# Design review: a minibinder for the Deinococcus nuclease inhibitor

The target was the nuclease inhibitor from Deinococcus.

Target sequence: MTPPPPIGIQPAPDDLARFAEAAGVTPLTLDLTRVDGRAELMSALARDLRLPAYFGRNWDALYDLLTDPDATPPAALHLLGWPDFQARHPQLAQALHDTLTDAQTSNAETGRALWVLA

Starting binder sequence: MEEELRRIVEYLKRLREREEVDKEELFSIFDYIVFNKVDEIEDLDLALDIIYQPRRLFDKFKLSKDPRYREYMSILKARVEELFERRQARQ

Backbone model:
């Protein structure tokens, strides 16, 4: 049984796969390095988090799927390129951060781990 | 018919902004949607907008351990999936 992850973005480990194995979660990488706008962000989320095809491409839809054990596994989610993305798109970065931390809080209350790493 | 549900969704969104909620009102609203109206929902976008509400509300007000929540989510998810498959079949 893995202790619940801290709420908020934690430093990414050198080896995500090894970290995820030790934590008993699925390693996922959200590649933000080439994301330039909301539509590309929603596409990257759908692709990299392997969201179902009916993903509504909005923040409530993301929250719903991240808190649904039938849709997403317990995970270690690495935000690749986060500091640059924050600088390029501060409002989108804030919305993503808020949604991920809300989902972390909800998952913790049901015993599901969601790590957010950058 | 769906206009009524859209008004209910807007009310539920306003409840998400409150510090407190009448628990019995919340369960009554979802009893109504899930057991009286769900089979009448034909618009996938409306069904999606509806299913987002209990997740947010029940998490916020710490009601997600109530077994009625799981039942609501199961039924709403089934309807969303059904409507999505119908949309795909028409393409």
């Amino acid at each position: 049984m893995t202790p619940p992850p801290p709420i908020g973005i934690q430093p990414a480990p050198d080896d995500l796969a090894r970290f995820a194995e030790a934590a008993g979660v699925t390693p996922l990488t959200l590649d933000l390095t080439r994301v330039d706008g909301r539509a590309e962000l929603m596409s990257a989320l759908a692709r990299d988090l392997r969201l179902p095809a009916y993903f509504g491409r909005n923040w409530d839809a993301l929250y719903d799927l991240l808190t649904d054990p039938d849709a997403t596994p317990p995970a270690a989610l690495h935000l690749l390129g986060w500091p640059d993305f924050q600088a390029r798109h501060p409002q989108l970065a804030q919305a993503l951060h808020d949604t991920l931390t809300d989902a972390q809080t909800s998952n913790a209350e049901t015993g599901r781990a969601l790590w957010v790493l950058a | 018919m769906e206009e009524e549900l859209r008004r209910i969704v807007e009310y539920l969104k306003r409840l998400r902004e409150r510090e407190e909620v009448d628990k019995e009102e919340l369960f009554s609203i979802f009893d109504y949607i899930v057991f009286n109206k769900v089979d009448e929902i034909e618009d996938l976008d409306l069904a999606l907008d509806i299913i987002y509400q209990p997740r947010r509300l029940f998490d916020k007000f710490k009601l997600s351990k109530d077994p009625r929540y799981r039942e609501y989510m199961s039924i709403l998810k089934a309807r969303v999936e059904e409507l999505f498959e119908r949309r795909q079949a028409r393409q």

All structures and outcomes here came from computed predictions, and no affinity was measured.

## Trial 1: R56M and E81Y

The binder replacements R56M and E81Y decreased predicted affinity sharply. In helix 3, R56 had formed salt bridges with target D60 and D102 and rested against Y63, while E81 in helix 4 had only grazed target Y54. The variant could not be placed reliably. Losing a positive charge between acidic residues was a plausible cause, though neither replacement was tested alone.

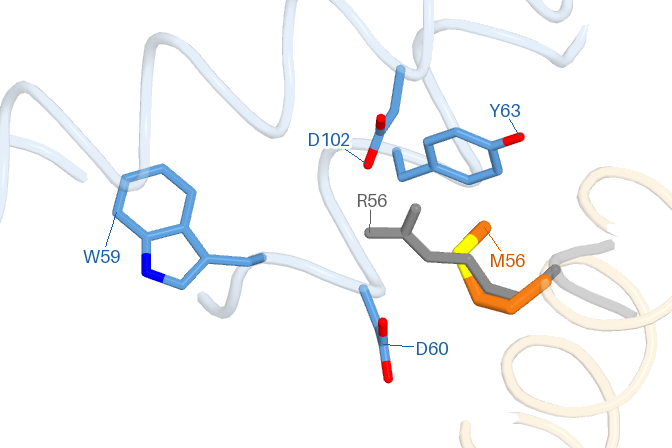
R56M laid onto the earlier pose, with the old side chain in gray, the new one in orange and target W59, D60, Y63 and D102 in blue. Each close-up shows one of several predicted models, with close polar atoms joined by dashes; a bond that most other predictions lack is treated as absent in the text.

## Trial 2: Y52Q and E81N

Pairing Y52Q with E81N brought a large decrease in predicted affinity. The binder's Y52, in helix 3, had lain against target D60, A61 and D64, whereas E81 had been peripheral. Glutamine lacks the broad ring that covered this stretch of target helix, which may explain why no dependable binding arrangement emerged.

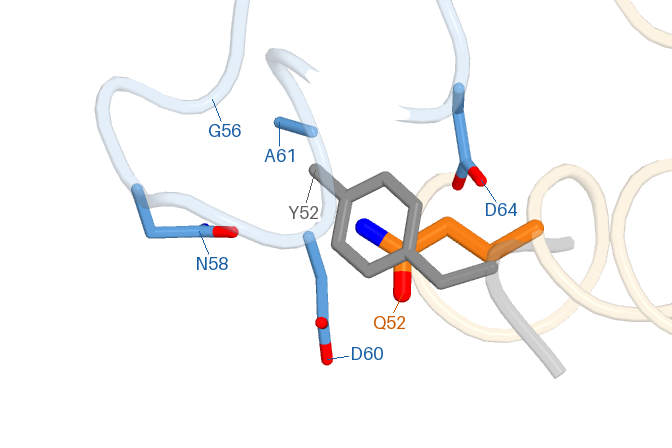
Y52Q beside target G56, N58, D60, A61 and D64.

## Trial 3: Y52Q and D59F

With Y52Q and D59F, both in helix 3, predicted affinity fell steeply. Besides losing the ring at position 52, the binder gave up an aspartate that had hydrogen bonded to target Y63 and S106, bonds that a phenylalanine side chain cannot make. The modelled complex was uncertain, and either loss could have mattered.

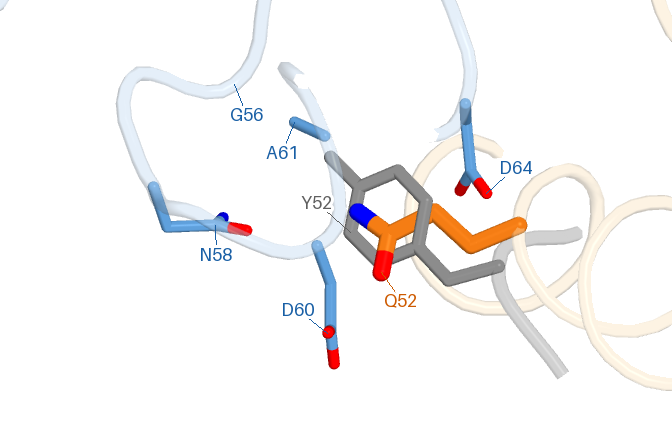
Y52Q with target D60, A61, D64 and nearby residues.

## Trial 4: D59Y and E81F

Predicted affinity decreased when D59Y was combined with E81F. Bulky rings replaced the binder's small hydrogen bond acceptor for target Y63 and S106 and its glutamate near target Y54. Tyrosine may have been too large for the polar site, but the binder's placement was too doubtful to show this.

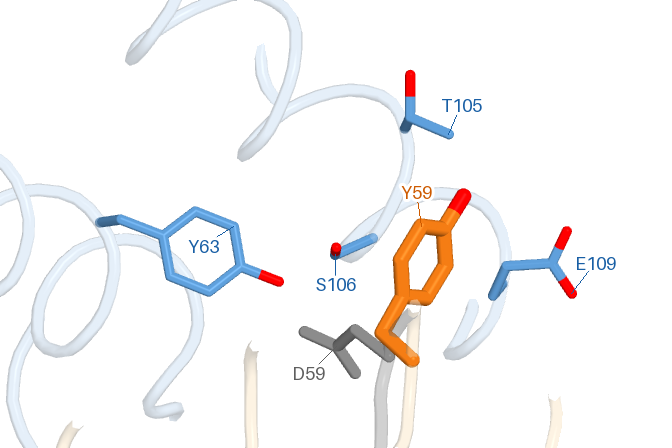
D59Y near target Y63, T105, S106 and E109.

## Trial 5: R16H and Y52F

R16H and Y52F together lowered predicted affinity greatly. From binder helix 1, R16 had formed a salt bridge with target D60, which the shorter, mostly neutral histidine would struggle to keep. Phenylalanine preserved the ring at position 52 but removed its hydroxyl. With no trustworthy complex, the two effects could not be separated.

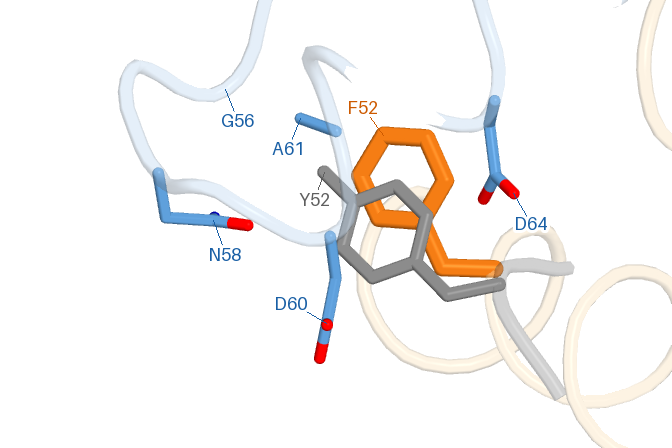
Y52F alongside target G56, N58, D60, A61 and D64.

## Trial 6: D59N and K77E

The replacements D59N and K77E produced a large drop in predicted affinity. K77, in binder helix 4, had paired with target D68 and D70, so a glutamate there probably met repulsion. Asparagine could in principle have kept the hydrogen bonds to target Y63 and S106, although the binder had no reliable position in which to check them.

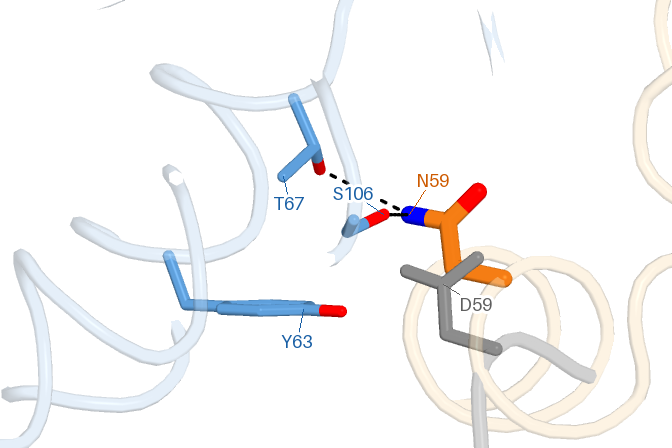
D59N with target Y63, T67 and S106.

## Trial 7: R55W and R56Y

Introducing R55W and R56Y into helix 3 decreased predicted affinity severely. Binder R55 had formed salt bridges with target D64 and D68, hydrogen bonded to T67 and the nearby backbone, and leaned on Y63. Its neighbour R56 had engaged target D60 and D102. No convincing complex remained, suggesting that aromatic bulk could not substitute for positive charge on this acidic surface.

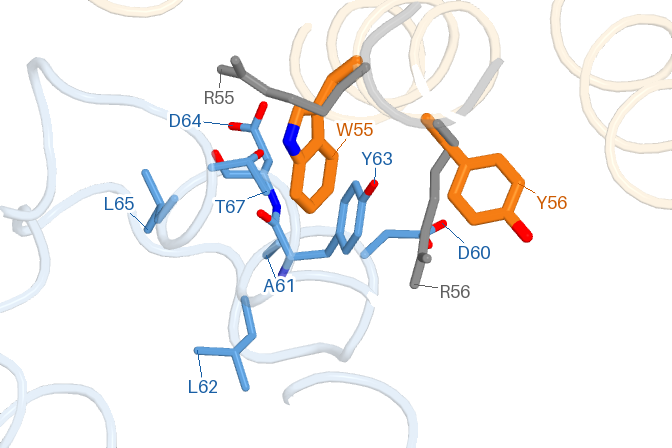
R55W and R56Y laid onto the earlier pose, with target residues including D60, Y63, D64 and T67.

## Trial 8: R16G and E81K

After R16G and E81K, predicted affinity was much lower. Glycine removed the binder side chain that had reached target D60 and may also have loosened helix 1. Lysine added positive charge at a position that had only skimmed target Y54, and evidently did not compensate. The binding geometry was unresolved.

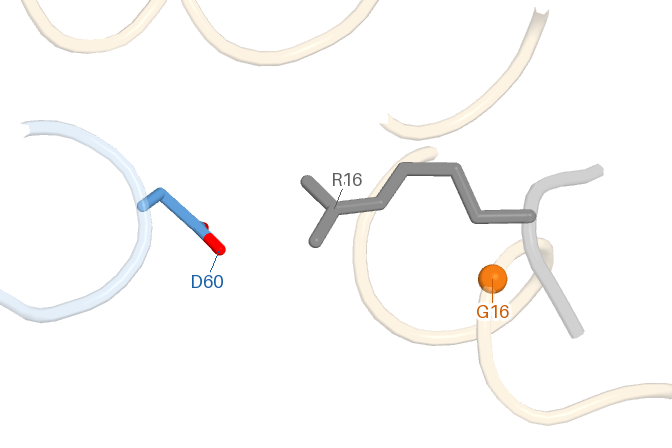
R16G and target D60.

## Trial 9: K65G and M73I

K65G in a loop and M73I in helix 4 decreased predicted affinity. The original side chains had brushed target E109 and D64, respectively, and neither replacement held a stable contact. The binder shifted: its L48 and E81 settled against target Y54, and its Y52 hydrogen bonded to target D68. However, Y52 left target D60 and A61, and binder R16 lost its salt bridge, an exchange that seemed unfavourable.

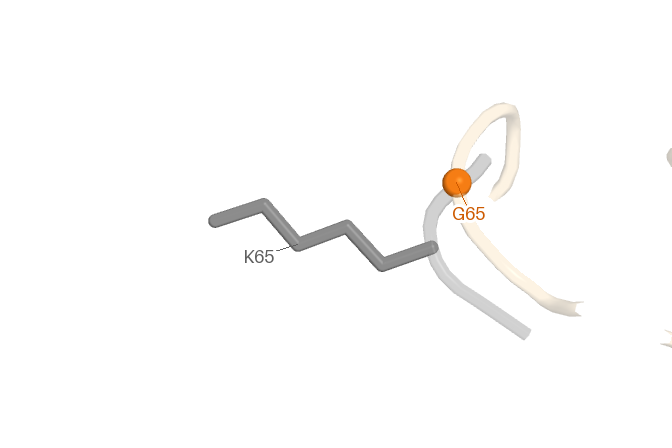
K65G with the old binder laid onto the new pose and no target residue close enough to draw.

## Trial 10: I51K and Y69F

Combining I51K with Y69F increased predicted affinity greatly, and this variant replaced the starting design as the parent sequence. In helix 3, I51 had scarcely reached target D64, whereas lysine formed a salt bridge with it. Binder R55 meanwhile gave up its packing and backbone hydrogen bond with target D64 and its salt bridge with D68. Position 69, in binder helix 4, had no lasting target contact before or after. The added charge pair was the likelier explanation, but an effect of F69 on the fold could not be excluded.

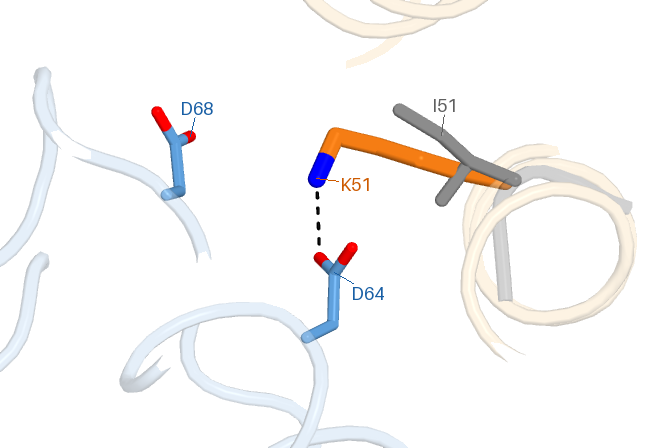
I51K beside target D64 and D68.

## Trial 11: D59N and F84D

Against the new parent sequence, D59N with F84D decreased predicted affinity. Binder N59 kept the hydrogen bonds to target Y63 and S106, and binder R55 regained packing with target D64 and a salt bridge with D68. In helix 4, F84 had covered target A53 and Y54, but aspartate met only Y54. Trading a ring for a small acid on this hydrophobic patch may have outweighed the gains.

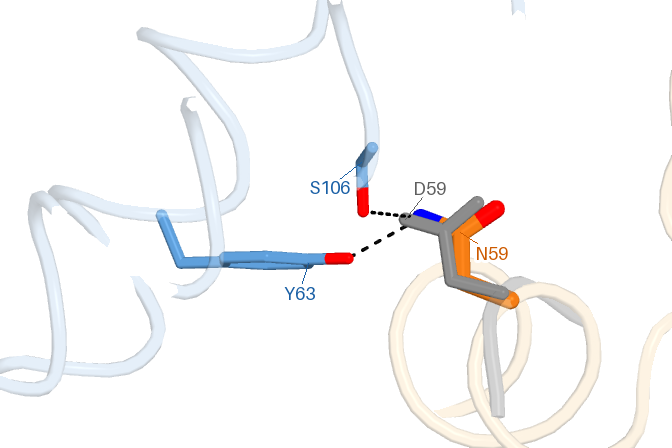
D59N next to target Y63 and S106.

## Trial 12: R55H and K65D

Predicted affinity went down with R55H and K65D. Histidine still hydrogen bonded to target T67 but lacked arginine's salt bridge to D64, and binder position 65 swapped a faint contact with target E109 for one with T110. The binder moved, its K51 switching from target D64 to D68 while its R16 and Y52 lost their interactions with target D60. As in trial 9, new contacts from binder L48 and Y52 apparently did not repay the displacement.

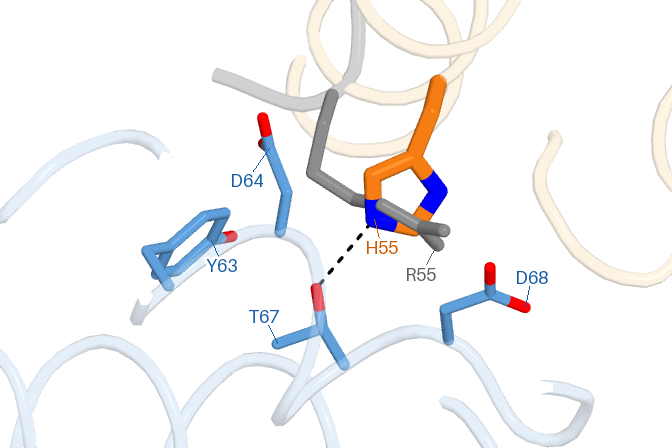
R55H among target Y63, D64, T67 and D68.

## Trial 13: E17S and S28R

E17S in helix 1 and S28R in helix 2 caused a steep decrease in predicted affinity. Neither position touched the target consistently, before or after. Binder R55 lost its salt bridge with target D64, but the contacts did not explain how these replacements led to that loss or to so large a decrease.

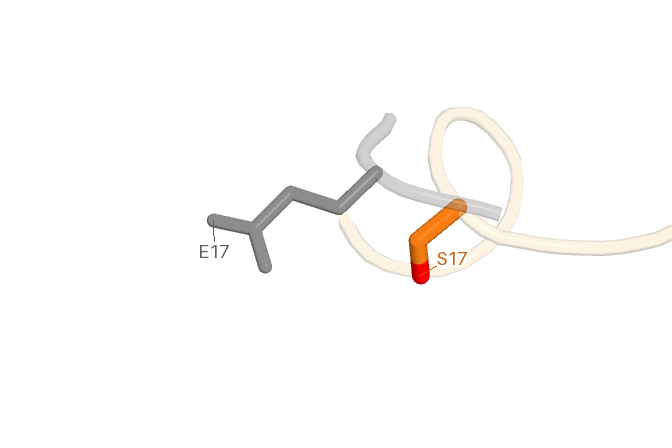
E17S, with no target residue near enough to be shown.

## Trial 14: P54A and F84H

With P54A and F84H, predicted affinity increased, and both were carried into the parent sequence. Histidine lay against target A53 and Y54 as phenylalanine had, and binder K51 gained a salt bridge with target D68. Binder position 54 made no persistent target contact in either form, but removing a proline may have steadied helix 3. Neither replacement could be credited alone.

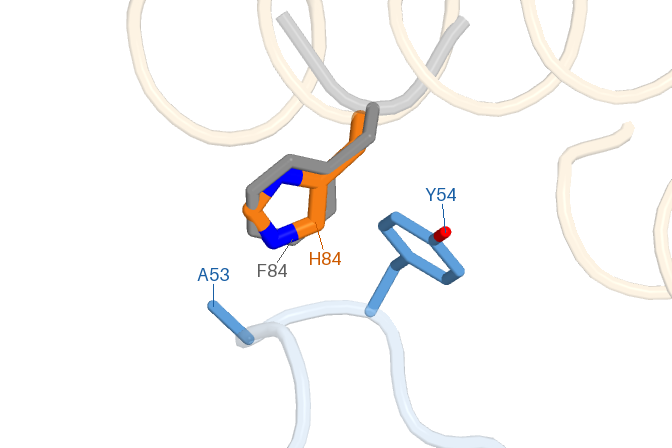
F84H with target A53 and Y54.

## Trial 15: Y52F and R55Y

A large decrease in predicted affinity followed Y52F and R55Y. In the parent sequence, Y52 had covered target D60, A61 and D64, and binder R55 had paired with target D64 and D68. The variant found no credible placement. The lost charge was a likely contributor, though the missing hydroxyl of Y52 remained a suspect, as in trial 5.

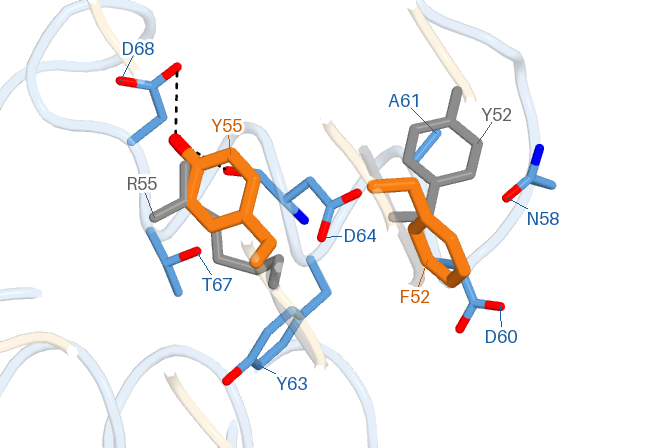
R55Y and Y52F with target residues including D60, A61, D64, T67 and D68.

## Trial 16: R18Q and V80I

R18Q and V80I left predicted affinity essentially unchanged, and the parent sequence was retained. Binder position 18, in a loop, had no regular target contact with either side chain. In helix 4, isoleucine rested on target Y54 just as valine had, suggesting room for an extra carbon but little benefit from it.

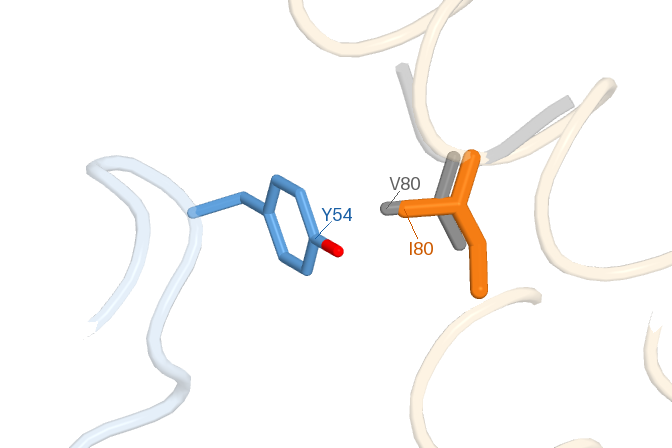
V80I beside target Y54.

## Trial 17: R16Y and R56Q

When R16Y accompanied R56Q, predicted affinity dropped sharply. Both binder arginines had formed salt bridges with target D60, and R56 had also reached target D102 and Y63. Neutral replacements presumably left those acids without charged partners, although the complex was too uncertain to reveal new contacts.

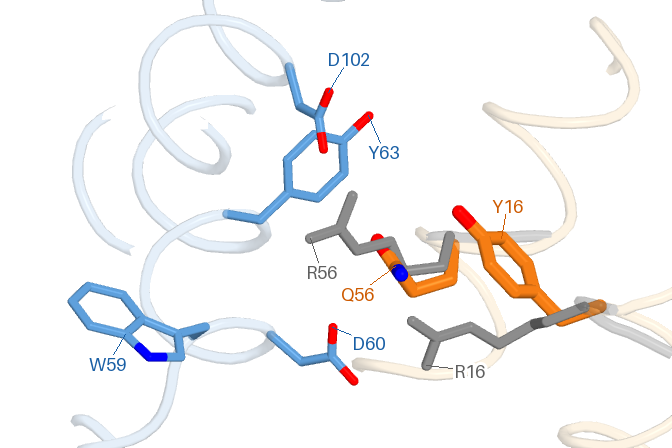
R56Q and R16Y laid onto the earlier pose, with target W59, D60, Y63 and D102.

## Trial 18: R55F and D59E

The pair R55F and D59E decreased predicted affinity by a wide margin. Phenylalanine could supply neither arginine's salt bridges to target D64 and D68 nor its hydrogen bonds to T67. Glutamate kept the charge at binder position 59 but may have been too long for target Y63 and S106. No reliable arrangement was obtained.

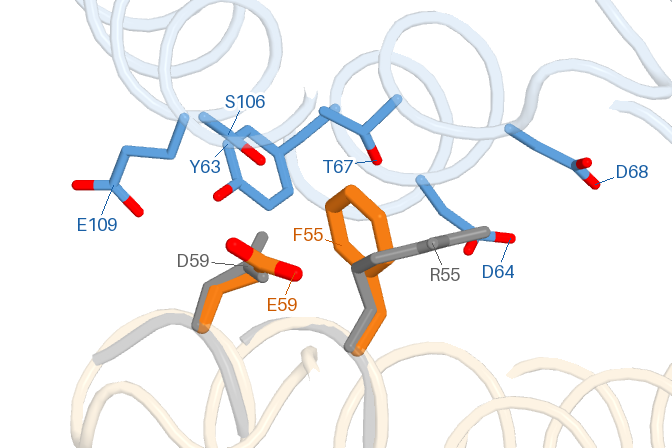
R55F and D59E laid onto the earlier pose, with target Y63, D64, T67, D68, S106 and E109.

## The resulting design

The best design came from trial 14 and carried I51K, P54A, Y69F and F84H. Its predicted affinity was far above that of the starting design, and its interface was modelled with confidence.

Final binder sequence: MEEELRRIVEYLKRLREREEVDKEELFSIFDYIVFNKVDEIEDLDLALDIKYQARRLFDKFKLSKDPRFREYMSILKARVEELHERRQARQ

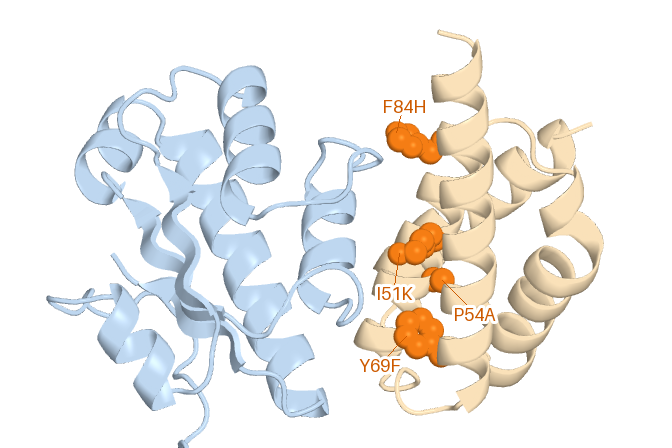
The whole final complex, with the target in pale blue, the binder in pale orange and side chains that differ from the start as orange spheres.

## What this target wants from a binder

The predictions favoured long, positively charged side chains facing the target's acids. Binder helix 3 carried most of the interface, with K51 and R55 meeting target D64 and D68, and R56 meeting target D60 and D102. Around it, binder R16, K62 and K77 paired with target D60, E109 and D68, respectively.

The favoured designs also kept tyrosine at binder position 52, over target D60, A61 and D64, and a short polar residue at 59 for target Y63 and S106. Target Y54 accepted valine or isoleucine at binder position 80, and the A53 and Y54 patch suited a phenylalanine or histidine ring at 84.

The predictions argued against neutral or aromatic replacements for the interface arginines, acids at binder positions 77 and 84, larger residues at 59, and shifts that drew R16 and Y52 away from target D60. Positions outside the interface were not automatically safe to change. Because every trial combined two replacements, each of these single-position preferences remained an inference.